Client: The target is the type IV pilus biogenesis protein PilF from an unclassified Psychrobacter, possibly just one domain of it.

Target sequence: MNTSKKAIALDKDFVQAHNNYGVYLSQTKRYREAAEQFEIAGATLGYEGRIGALENLGRTYLQLGDNSAASKAFLRALDGNRNSIIAHIELVDLLLDQQRVPQAQRLYDETLILVQGQGISPRLLLQGIKLAAAQNNITTRQQLAQQLLSAYPLSDEAKQLKTWLNNPEAPWK

Starting minibinder: SLEELFKKMSKEERKEFAKFLQEYAENPEAYYSSSYSSGSYSSGSYFYISKNPPFLLKQSEKLLKLL

Here is the predicted structure of the unmutated complex.
């Protein structure tokens, strides 16, 4: 048999090991290597954890500061699971960082539809606040801010909001 | 194959990875950065990993056999 010409059958334990090794590498801050492992798992059609691996890949690229690669990974996750809340939320933040407010608003509205009837999480409230601020919608910003502070006063998002409100250089203003 | 992936690691790395899998299998909550839910979702980072302790321990055993 010639080297490398025999097809290797899909082994789900092998693909899962790539994802798990990627997580181990991330925990030791070896992000470039982690991305390589998550890509293998995320590219393997039929692997049951494939969408989770693509979400891991996107977060790994965020740690590397490669927002373009992060966006691509989250879009791949969303393509495989149109209801991925993680992919929606991370892509909204990425679009906001690029100042692509109309696109961020549309994706945010899709997220609200997906979670309809479940209550709005603190992270979604904070994103709505950022969107309202970016569009100079003071009434909506104040309404969502009050909702975040009253419903989730101990959340990291409420802490972030308070920091921004006390900082005259806060980006959303 | 799985053995081919593990053999690319150094002996020290196989020990460390095996330890990580064993520790995760014993207490997965210690390694979650957040639990994703509508009411308590955090903006912190988290990573998908299998919550299947027998599989994690199987991987750990294979790593240790290669030492």
């Amino acid at each position: 048999m010639n080297t490398s010409k025999k097809a290797i059958a899909l082994d789900k334990d092998f693909v899962q090991a790539h994802n798990n090794y990627g997580v181990y590498l991330s925990q030791t801050k070896r992000y470039r290597e982690a991305a390589e492992q998550f890509e293998i798992a995320g590219a393997t059609l039929g692997y049951e954890g494939r969408i989770g691996a693509l979400e891991n890949l996107g977060r790994t690229y965020l740690q590397l500061g490669d927002n373009s690669a992060a966006s691509k990974a989250f879009l791949r996750a969303l393509d495989g699971n149109r209801n991925s809340i993680i992919a929606h939320i991370e892509l909204v933040d990425l679009l906001l960082d690029q100042q692509r407010v109309p696109q961020a608003q549309r994706l945010y509205d899709e997220t609200l539809i997906l979670v309809q009837g479940q209550g709005i999480s603190p992270r979604l409230l904070l994103q709505g606040i950022k969107l309202a601020a970016a569009q100079n919608n003071i009434t909506t910003r104040q309404q969502l801010a009050q909702q975040l502070l009253s419903a989730y006063p101990l959340s990291d998002e409420a802490k972030q909001l308070k920091t921004w409100l006390n900082n005259p250089e806060a980006p959303w203003k | 194959s799985l053995e081919e992936l593990f053999k690319k690691m150094s002996k020290e790395e196989r020990k460390e990875f095996a330890k990580f899998l064993q520790e995760y299998a014993e207490n997965p909550e210690a390694y979650y950065s957040s639990s994703y839910s509508s009411g308590s979702y955090s903006s912190g980072s988290y990573f998908y990993i299998s919550k299947n302790p027998p599989f994690l321990l199987k991987q750990s055993e294979k790593l240790l056999k290669l030492l």

Consultant: Every structure and outcome here is computed, so these are predictions of binding, not measurements.

Client: What happens if the binder's leucine 5 goes to serine, methionine 9 to leucine and glycine 44 to aspartate?

Consultant: The candidate comes out far behind in the prediction, with no reliable pose. Originally, Leu5 rests against the target's Ala17 and His18, Met9 against its Tyr21, and the Gly44 backbone hydrogen-bonds to its Arg59. Serine offers less nonpolar surface and aspartate restricts a flexible loop, so either could contribute.

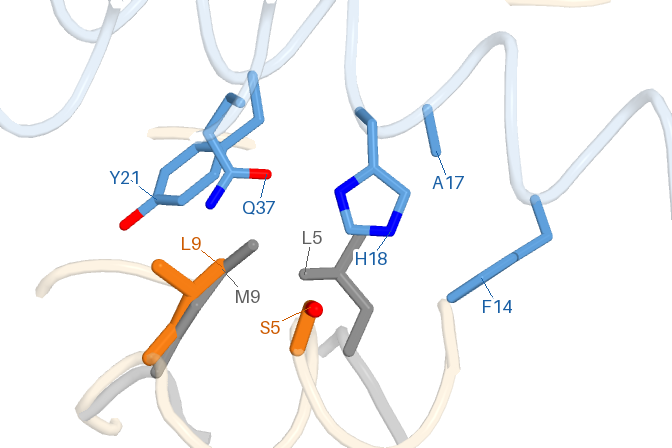
Leucine 5 to serine and methionine 9 to leucine near the target's Ala17, His18 and Tyr21, with old side chains gray, new ones orange and target residues blue. Only one of the repeated predictions is pictured each time, with dashes for its possible hydrogen bonds; some don't hold up in repeat predictions, and the text doesn't count them.

Client: And methionine 9 to leucine with tyrosine 48 to serine and isoleucine 49 to valine?

Consultant: The modelled interaction gets much weaker, and the binder's placement becomes uncertain. Its Tyr48 normally lies against the target's Asn19, Gly49 and Gly52, with backbone hydrogen bonds to Asn19 and Asn56. Its Ile49 meets the target's Asn20 and Val23. Shrinking both plausibly leaves the loop poorly supported.

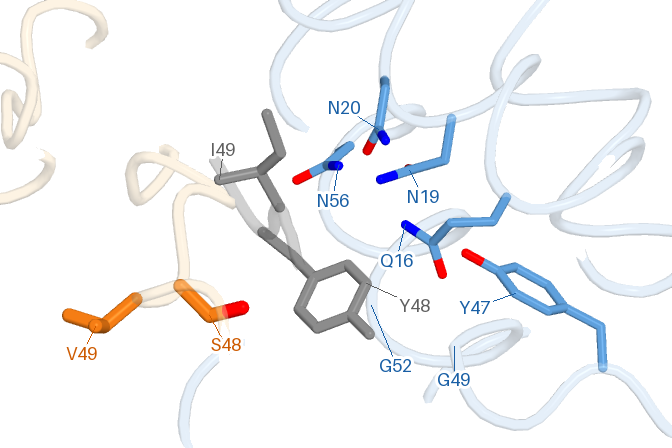
Tyrosine 48 to serine and isoleucine 49 to valine by the target's Asn19, Asn20, Gly49 and Gly52.

Client: How about glutamate 16 to arginine and tyrosine 48 to tryptophan?

Consultant: That underperforms heavily in silico, and no dependable complex emerges. The binder's Glu16 hydrogen-bonds to the target's Tyr24, and arginine reverses its charge. Tryptophan keeps position 48 aromatic but may be too bulky there. The two effects can't be separated.

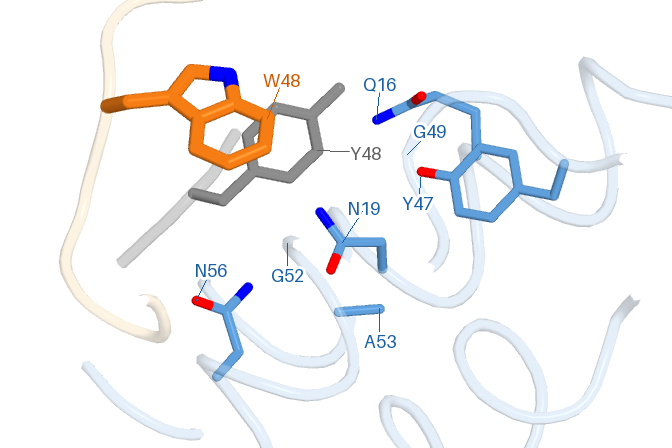
Tyrosine 48 to tryptophan near the target's Asn19, Gly49, Gly52 and Asn56.

Client: Suppose tyrosine 48 to tryptophan comes with leucine 5 to isoleucine and tyrosine 41 to histidine?

Consultant: It falls far behind in the prediction, again without a trustworthy pose. The binder's Tyr41 only grazes the target, so I suspect the better-connected positions. Isoleucine branches closer to the backbone than leucine and may fit the target's Ala17 and His18 differently, while tryptophan is common to this candidate and the previous one.

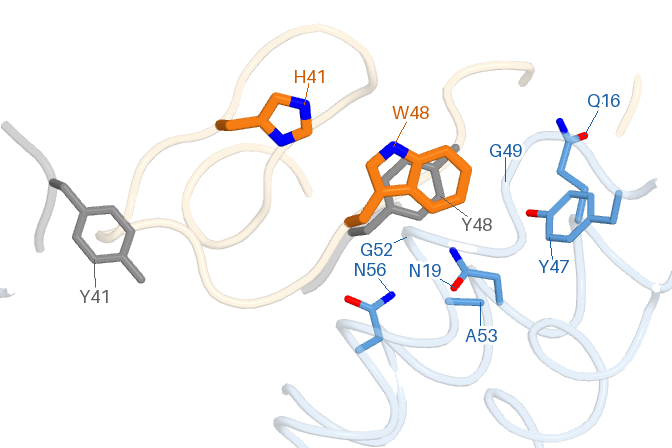
Tyrosine 48 to tryptophan and tyrosine 41 to histidine, with the target's Asn19, Gly49 and Gly52.

Client: What about glycine 39 to tryptophan and phenylalanine 55 to asparagine?

Consultant: The prediction is about level with the running best, still the starting design. In the binder's loop, Trp39 reaches the target's Ser121 and Tyr152, where glycine had no steady contact. Asn55 trades packing on the target's Asp13 and Gln16 for a hydrogen bond to Asp13. Gains and losses may cancel, and neither swap is kept.

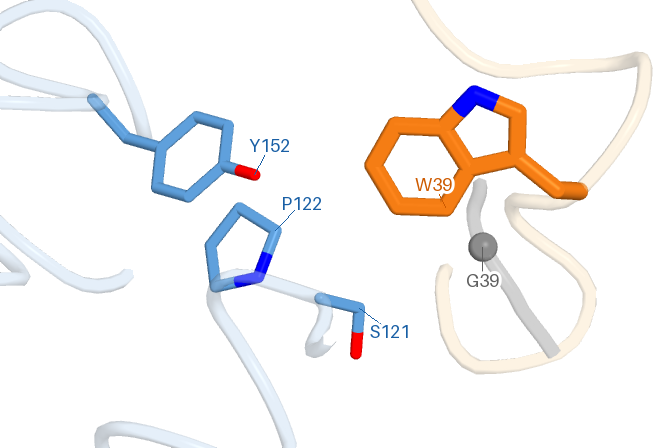
Glycine 39 to tryptophan beside the target's Ser121, Pro122 and Tyr152.

Client: Tyrosine 41 to serine, tyrosine 46 to methionine and tyrosine 48 to aspartate?

Consultant: The modelled interaction weakens sharply, leaving no credible pose. The binder's loop loses the ring of Tyr46, which leans on the target's Arg59 and Ile86, and that of Tyr48. Glycines like the target's Gly49 and Gly52 leave room for a flat ring, and a small charged aspartate is probably a poor substitute.

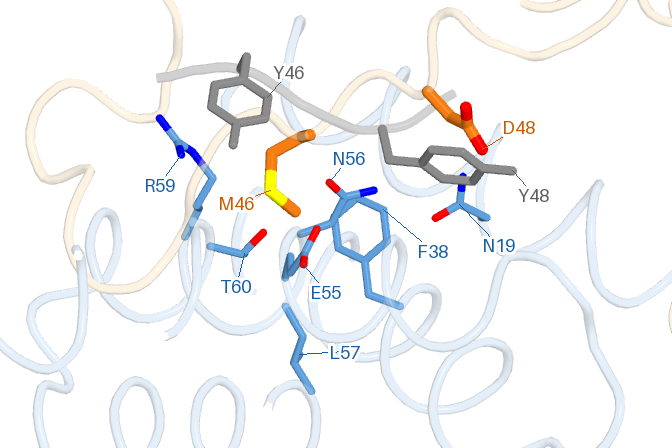
Tyrosine 48 to aspartate and tyrosine 46 to methionine near the target's Asn19, Asn56 and Arg59.

Client: Does glutamate 3 to leucine with serine 45 to alanine change anything?

Consultant: It roughly ties in silico, although the pose shifts. Binder position 3 has no lasting contact either way, and alanine gives up only Ser45's faint brush with the target's Arg59. The running best stays.

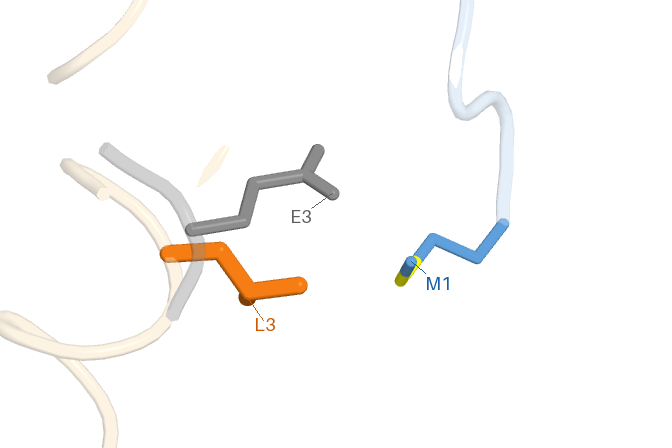
Glutamate 3 to leucine, with the target's Met1.

Client: What of leucine 5 to isoleucine, methionine 9 to phenylalanine and leucine 21 to alanine?

Consultant: This candidate trails by a wide margin in the prediction and finds no convincing placement. A rigid ring replaces the flexible methionine against the target's Tyr21, while the side chain on its Ala17 and His18 changes shape. The binder's Leu21 hardly reaches the target's Asn20, though it might support the binder's own fold.

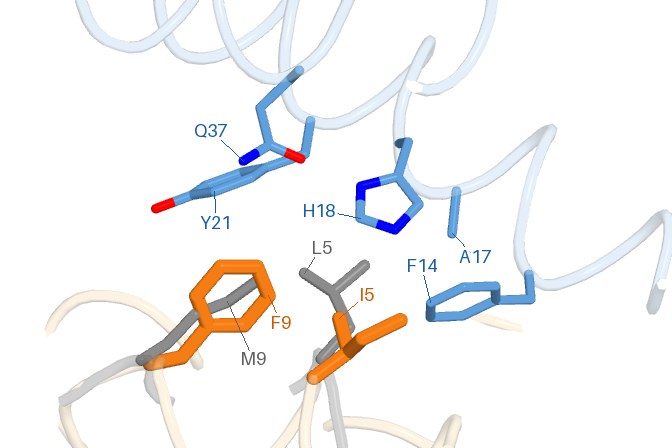
Leucine 5 to isoleucine and methionine 9 to phenylalanine near the target's Ala17, His18 and Tyr21.

Client: And serine 1 to leucine, leucine 5 to lysine and phenylalanine 20 to methionine?

Consultant: In silico it underperforms severely, with its pose unresolved. The binder's Ser1 is marginal, but lysine brings charge where leucine packed, and Phe20's ring no longer covers the target's Val23, Tyr24 and Gln27. Either could be costly.

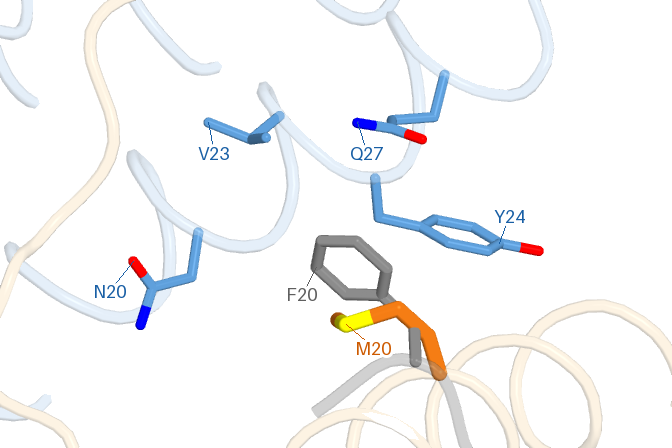
Phenylalanine 20 to methionine by the target's Val23, Tyr24 and Gln27.

Client: How does leucine 5 to phenylalanine with lysine 51 to glycine fare?

Consultant: It comes out far ahead in the prediction and becomes the running best, carrying both swaps forward. Phe5, in the binder's first helix, keeps the target's Ala17 and His18 and adds Phe14, Tyr21 and Gln37. The broad ring seems to fill an aromatic patch that leucine only partly covered.

Binder position 51 makes no steady contact before or after, but neighbouring Ser50 gains hydrogen bonds to the target's Asn20 and Tyr47. Glycine may let the loop settle, so the ring can't take sole credit.

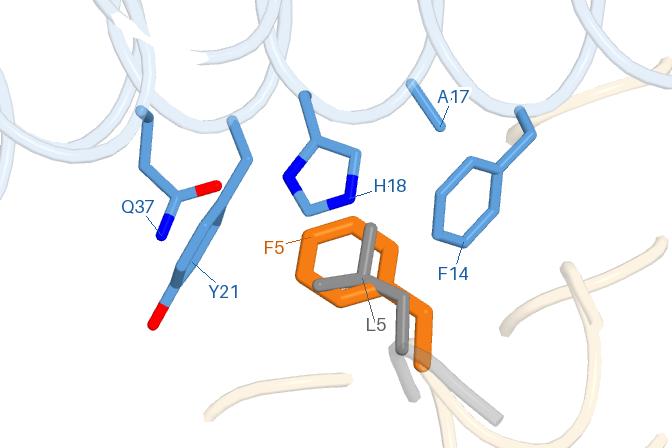
Leucine 5 to phenylalanine among the target's Phe14, Ala17, His18, Tyr21 and Gln37.

Client: From there, what about phenylalanine 5 to methionine and phenylalanine 17 to tyrosine?

Consultant: The modelled interaction gets weaker. Met5 retains most of the patch but misses the target's Gln37. The binder's Tyr17 still packs on the target's Asn20, Tyr21 and Tyr24, and adds a hydrogen bond to Tyr21's backbone. However, the binder's Phe6 and Gln59 lose the target's Ala17, and Gln59 its bond to Asn20. The new bond apparently doesn't repay those losses.

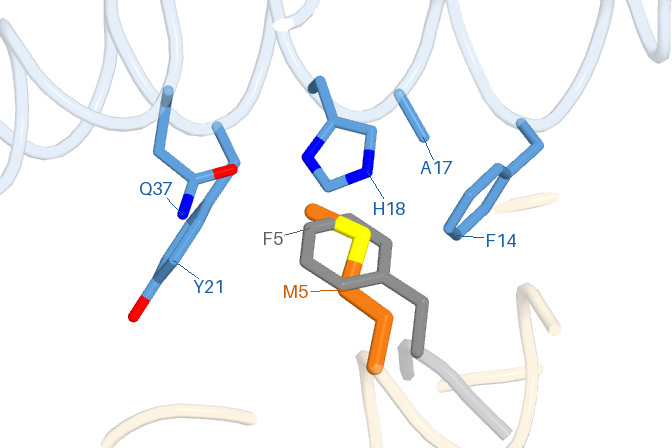
Phenylalanine 5 to methionine beside the target's Phe14, Tyr21 and Gln37.

Client: Leucine 21 to isoleucine, serine 38 to asparagine and serine 50 to methionine?

Consultant: That comes out behind in the prediction. Ile21 now packs on the target's Asn20, and Asn38 reaches its Val115 and Gln118. But Met50 gives up serine's hydrogen bonds to the target's Gln16 and Tyr47 and moves against Asn19, Gly49 and Gly52. The binder's Tyr48 loses its packing on Asn19 and Gly49, suggesting that methionine competes for its space.

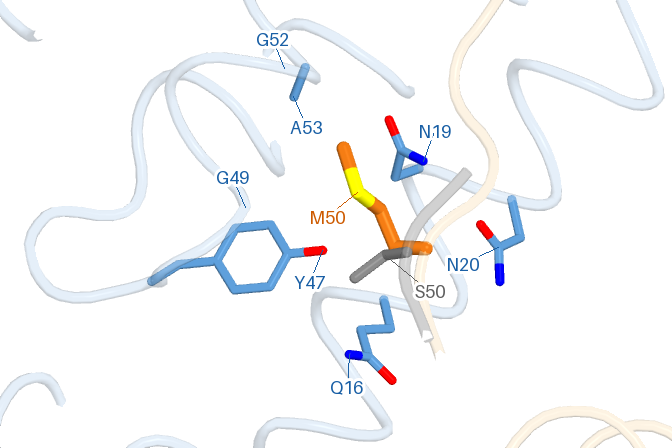
Serine 50 to methionine near the target's Gln16, Asn19, Tyr47 and Gly49.

Client: What do serine 37 to glycine and glutamine 59 to glutamate do?

Consultant: The modelled interaction is essentially unchanged, so neither is kept. Gly37 only skims the target's Ser121. Glu59, in the binder's third helix, preserves glutamine's packing on the target's Ala17 and hydrogen bond to Asn20, as suits a similarly shaped acceptor.

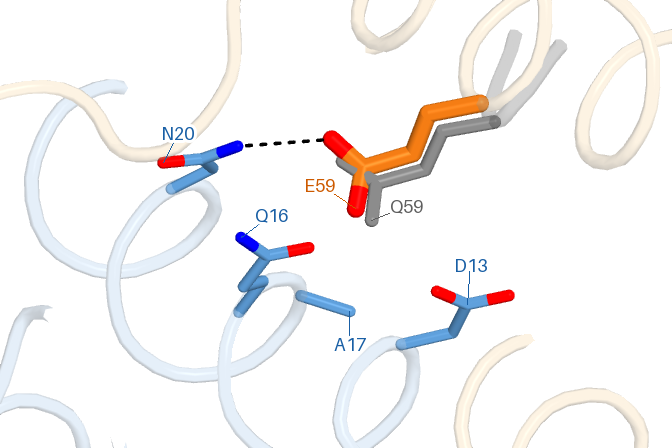
Glutamine 59 to glutamate by the target's Gln16, Ala17 and Asn20.

Client: And phenylalanine 5 to methionine with phenylalanine 20 to leucine and serine 50 to glutamate?

Consultant: It underperforms the running best in silico. Met5 again misses the target's Gln37, and Leu20 misses its Gln27. Glu50 keeps the backbone bond to the target's Asn20 but loses the bonds to Gln16 and Tyr47. The binder's Tyr48 again comes off the target's Asn19 and Gly49, which points to crowding by a long side chain at position 50.

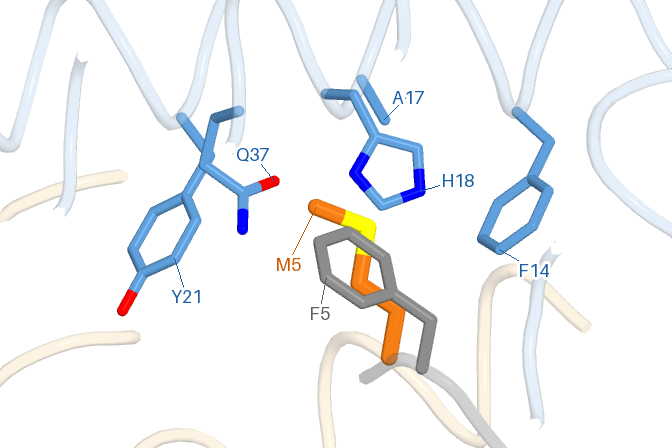
Phenylalanine 5 to methionine, with the target's Ala17, His18, Tyr21 and Gln37.

Client: How about serine 38 to tyrosine and serine 42 to lysine?

Consultant: The candidate draws level in the prediction and isn't kept. Tyr38 picks up the target's Gln118 and Gly119, while Lys42, like the serine before it, has no stable partner. Extra contact from this stretch of the binder's loop seems to count for little.

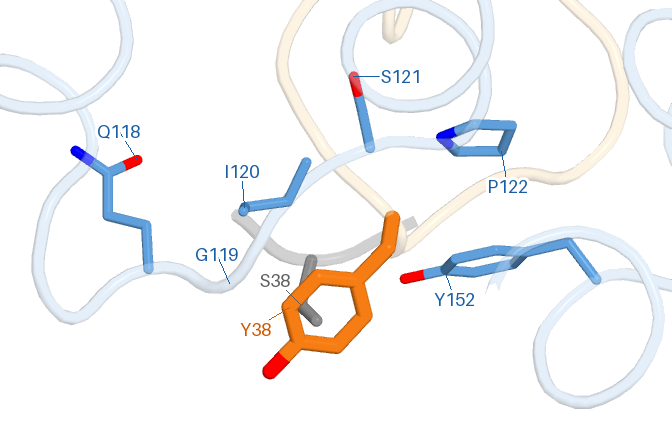
Serine 38 to tyrosine near the target's Gln118 and Gly119.

Client: What about methionine 9 to leucine, glutamate 13 to aspartate and serine 50 to aspartate?

Consultant: The modelled interaction gets stronger, and all three swaps enter the running best. Leu9 keeps methionine's packing on the target's Tyr21, so it is tolerated here despite appearing in earlier losing candidates. Asp13, in the binder's second helix, retains the salt bridge to the target's Arg30 and the hydrogen bond to Tyr21. It also bonds to Tyr24, as the binder's Glu16 stops doing so.

Asp50 hydrogen-bonds to the target's Tyr47 and, through the backbone, to Gln16 and Asn20, while the binder's Gln59 gains a bond to Gln16. Aspartate seems short enough to leave the binder's Tyr48 in place, though no swap is tested alone.

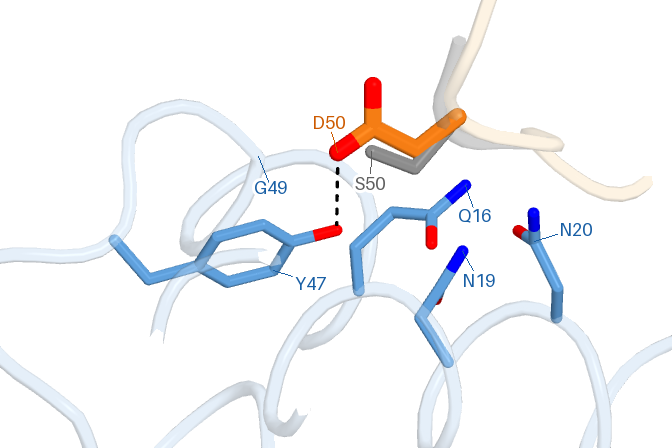
Serine 50 to aspartate by the target's Gln16, Asn20 and Tyr47.

Client: And phenylalanine 20 to leucine, serine 33 to aspartate and asparagine 52 to serine?

Consultant: In silico there is little difference, so the running best stands. Leu20 holds the target's Tyr24 and Gln27 but loses Val23, and binder positions 33 and 52 still lack steady contacts. The binder's Tyr41 gains the target's Arg59 and Ile86, perhaps compensating. Leucine looks tolerable at position 20 in this setting.

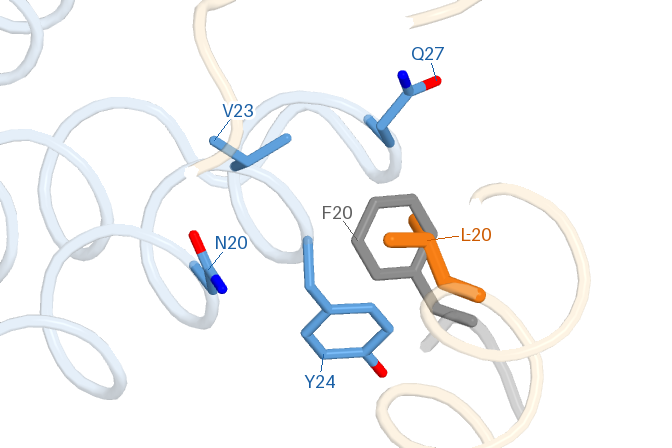
Phenylalanine 20 to leucine beside the target's Val23, Tyr24 and Gln27.

Client: Which design is best overall?

Consultant: The one combining leucine 5 to phenylalanine, methionine 9 to leucine, glutamate 13 to aspartate, serine 50 to aspartate and lysine 51 to glycine. It comes out far ahead of the start in the prediction, with a confidently modelled interface.

Its sequence: SLEEFFKKLSKEDRKEFAKFLQEYAENPEAYYSSSYSSGSYSSGSYFYIDGNPPFLLKQSEKLLKLL

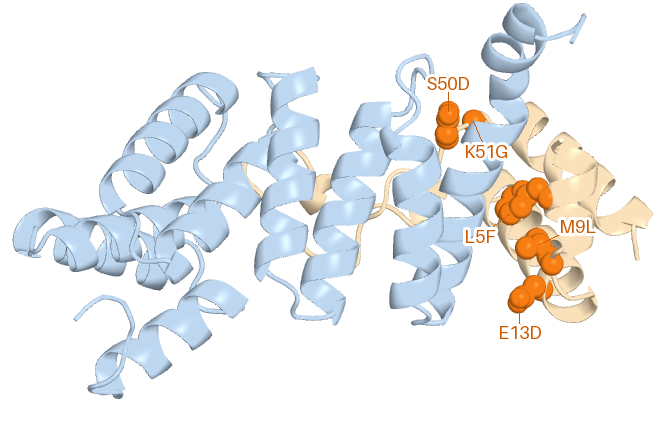
The whole final complex, with the target pale blue, the binder pale orange and side chains that differ from the start as orange spheres.

Client: So what does this target want from a binder?

Consultant: The predictions favor nonpolar cover along the target's helix from Phe14 to Gln27. On the binder, that means phenylalanine at 5 and 17, leucine or methionine at 9, and phenylalanine or possibly leucine at 20. An acidic residue at 13 suits the target's Tyr21, Tyr24 and Arg30, and glutamine or glutamate at 59 suits its Asn20.

In the binder's loop, they favor keeping Tyr46, Phe47 and Tyr48 against the target's Arg59, Asn56 and Asn19, with a short polar residue at 50 and glycine at 51. They argue against replacing Tyr48, lengthening the side chain at 50 or giving up the ring at 5, though each of those changes came with other swaps. Extra contacts from binder positions 37 to 39 bring no clear predicted benefit.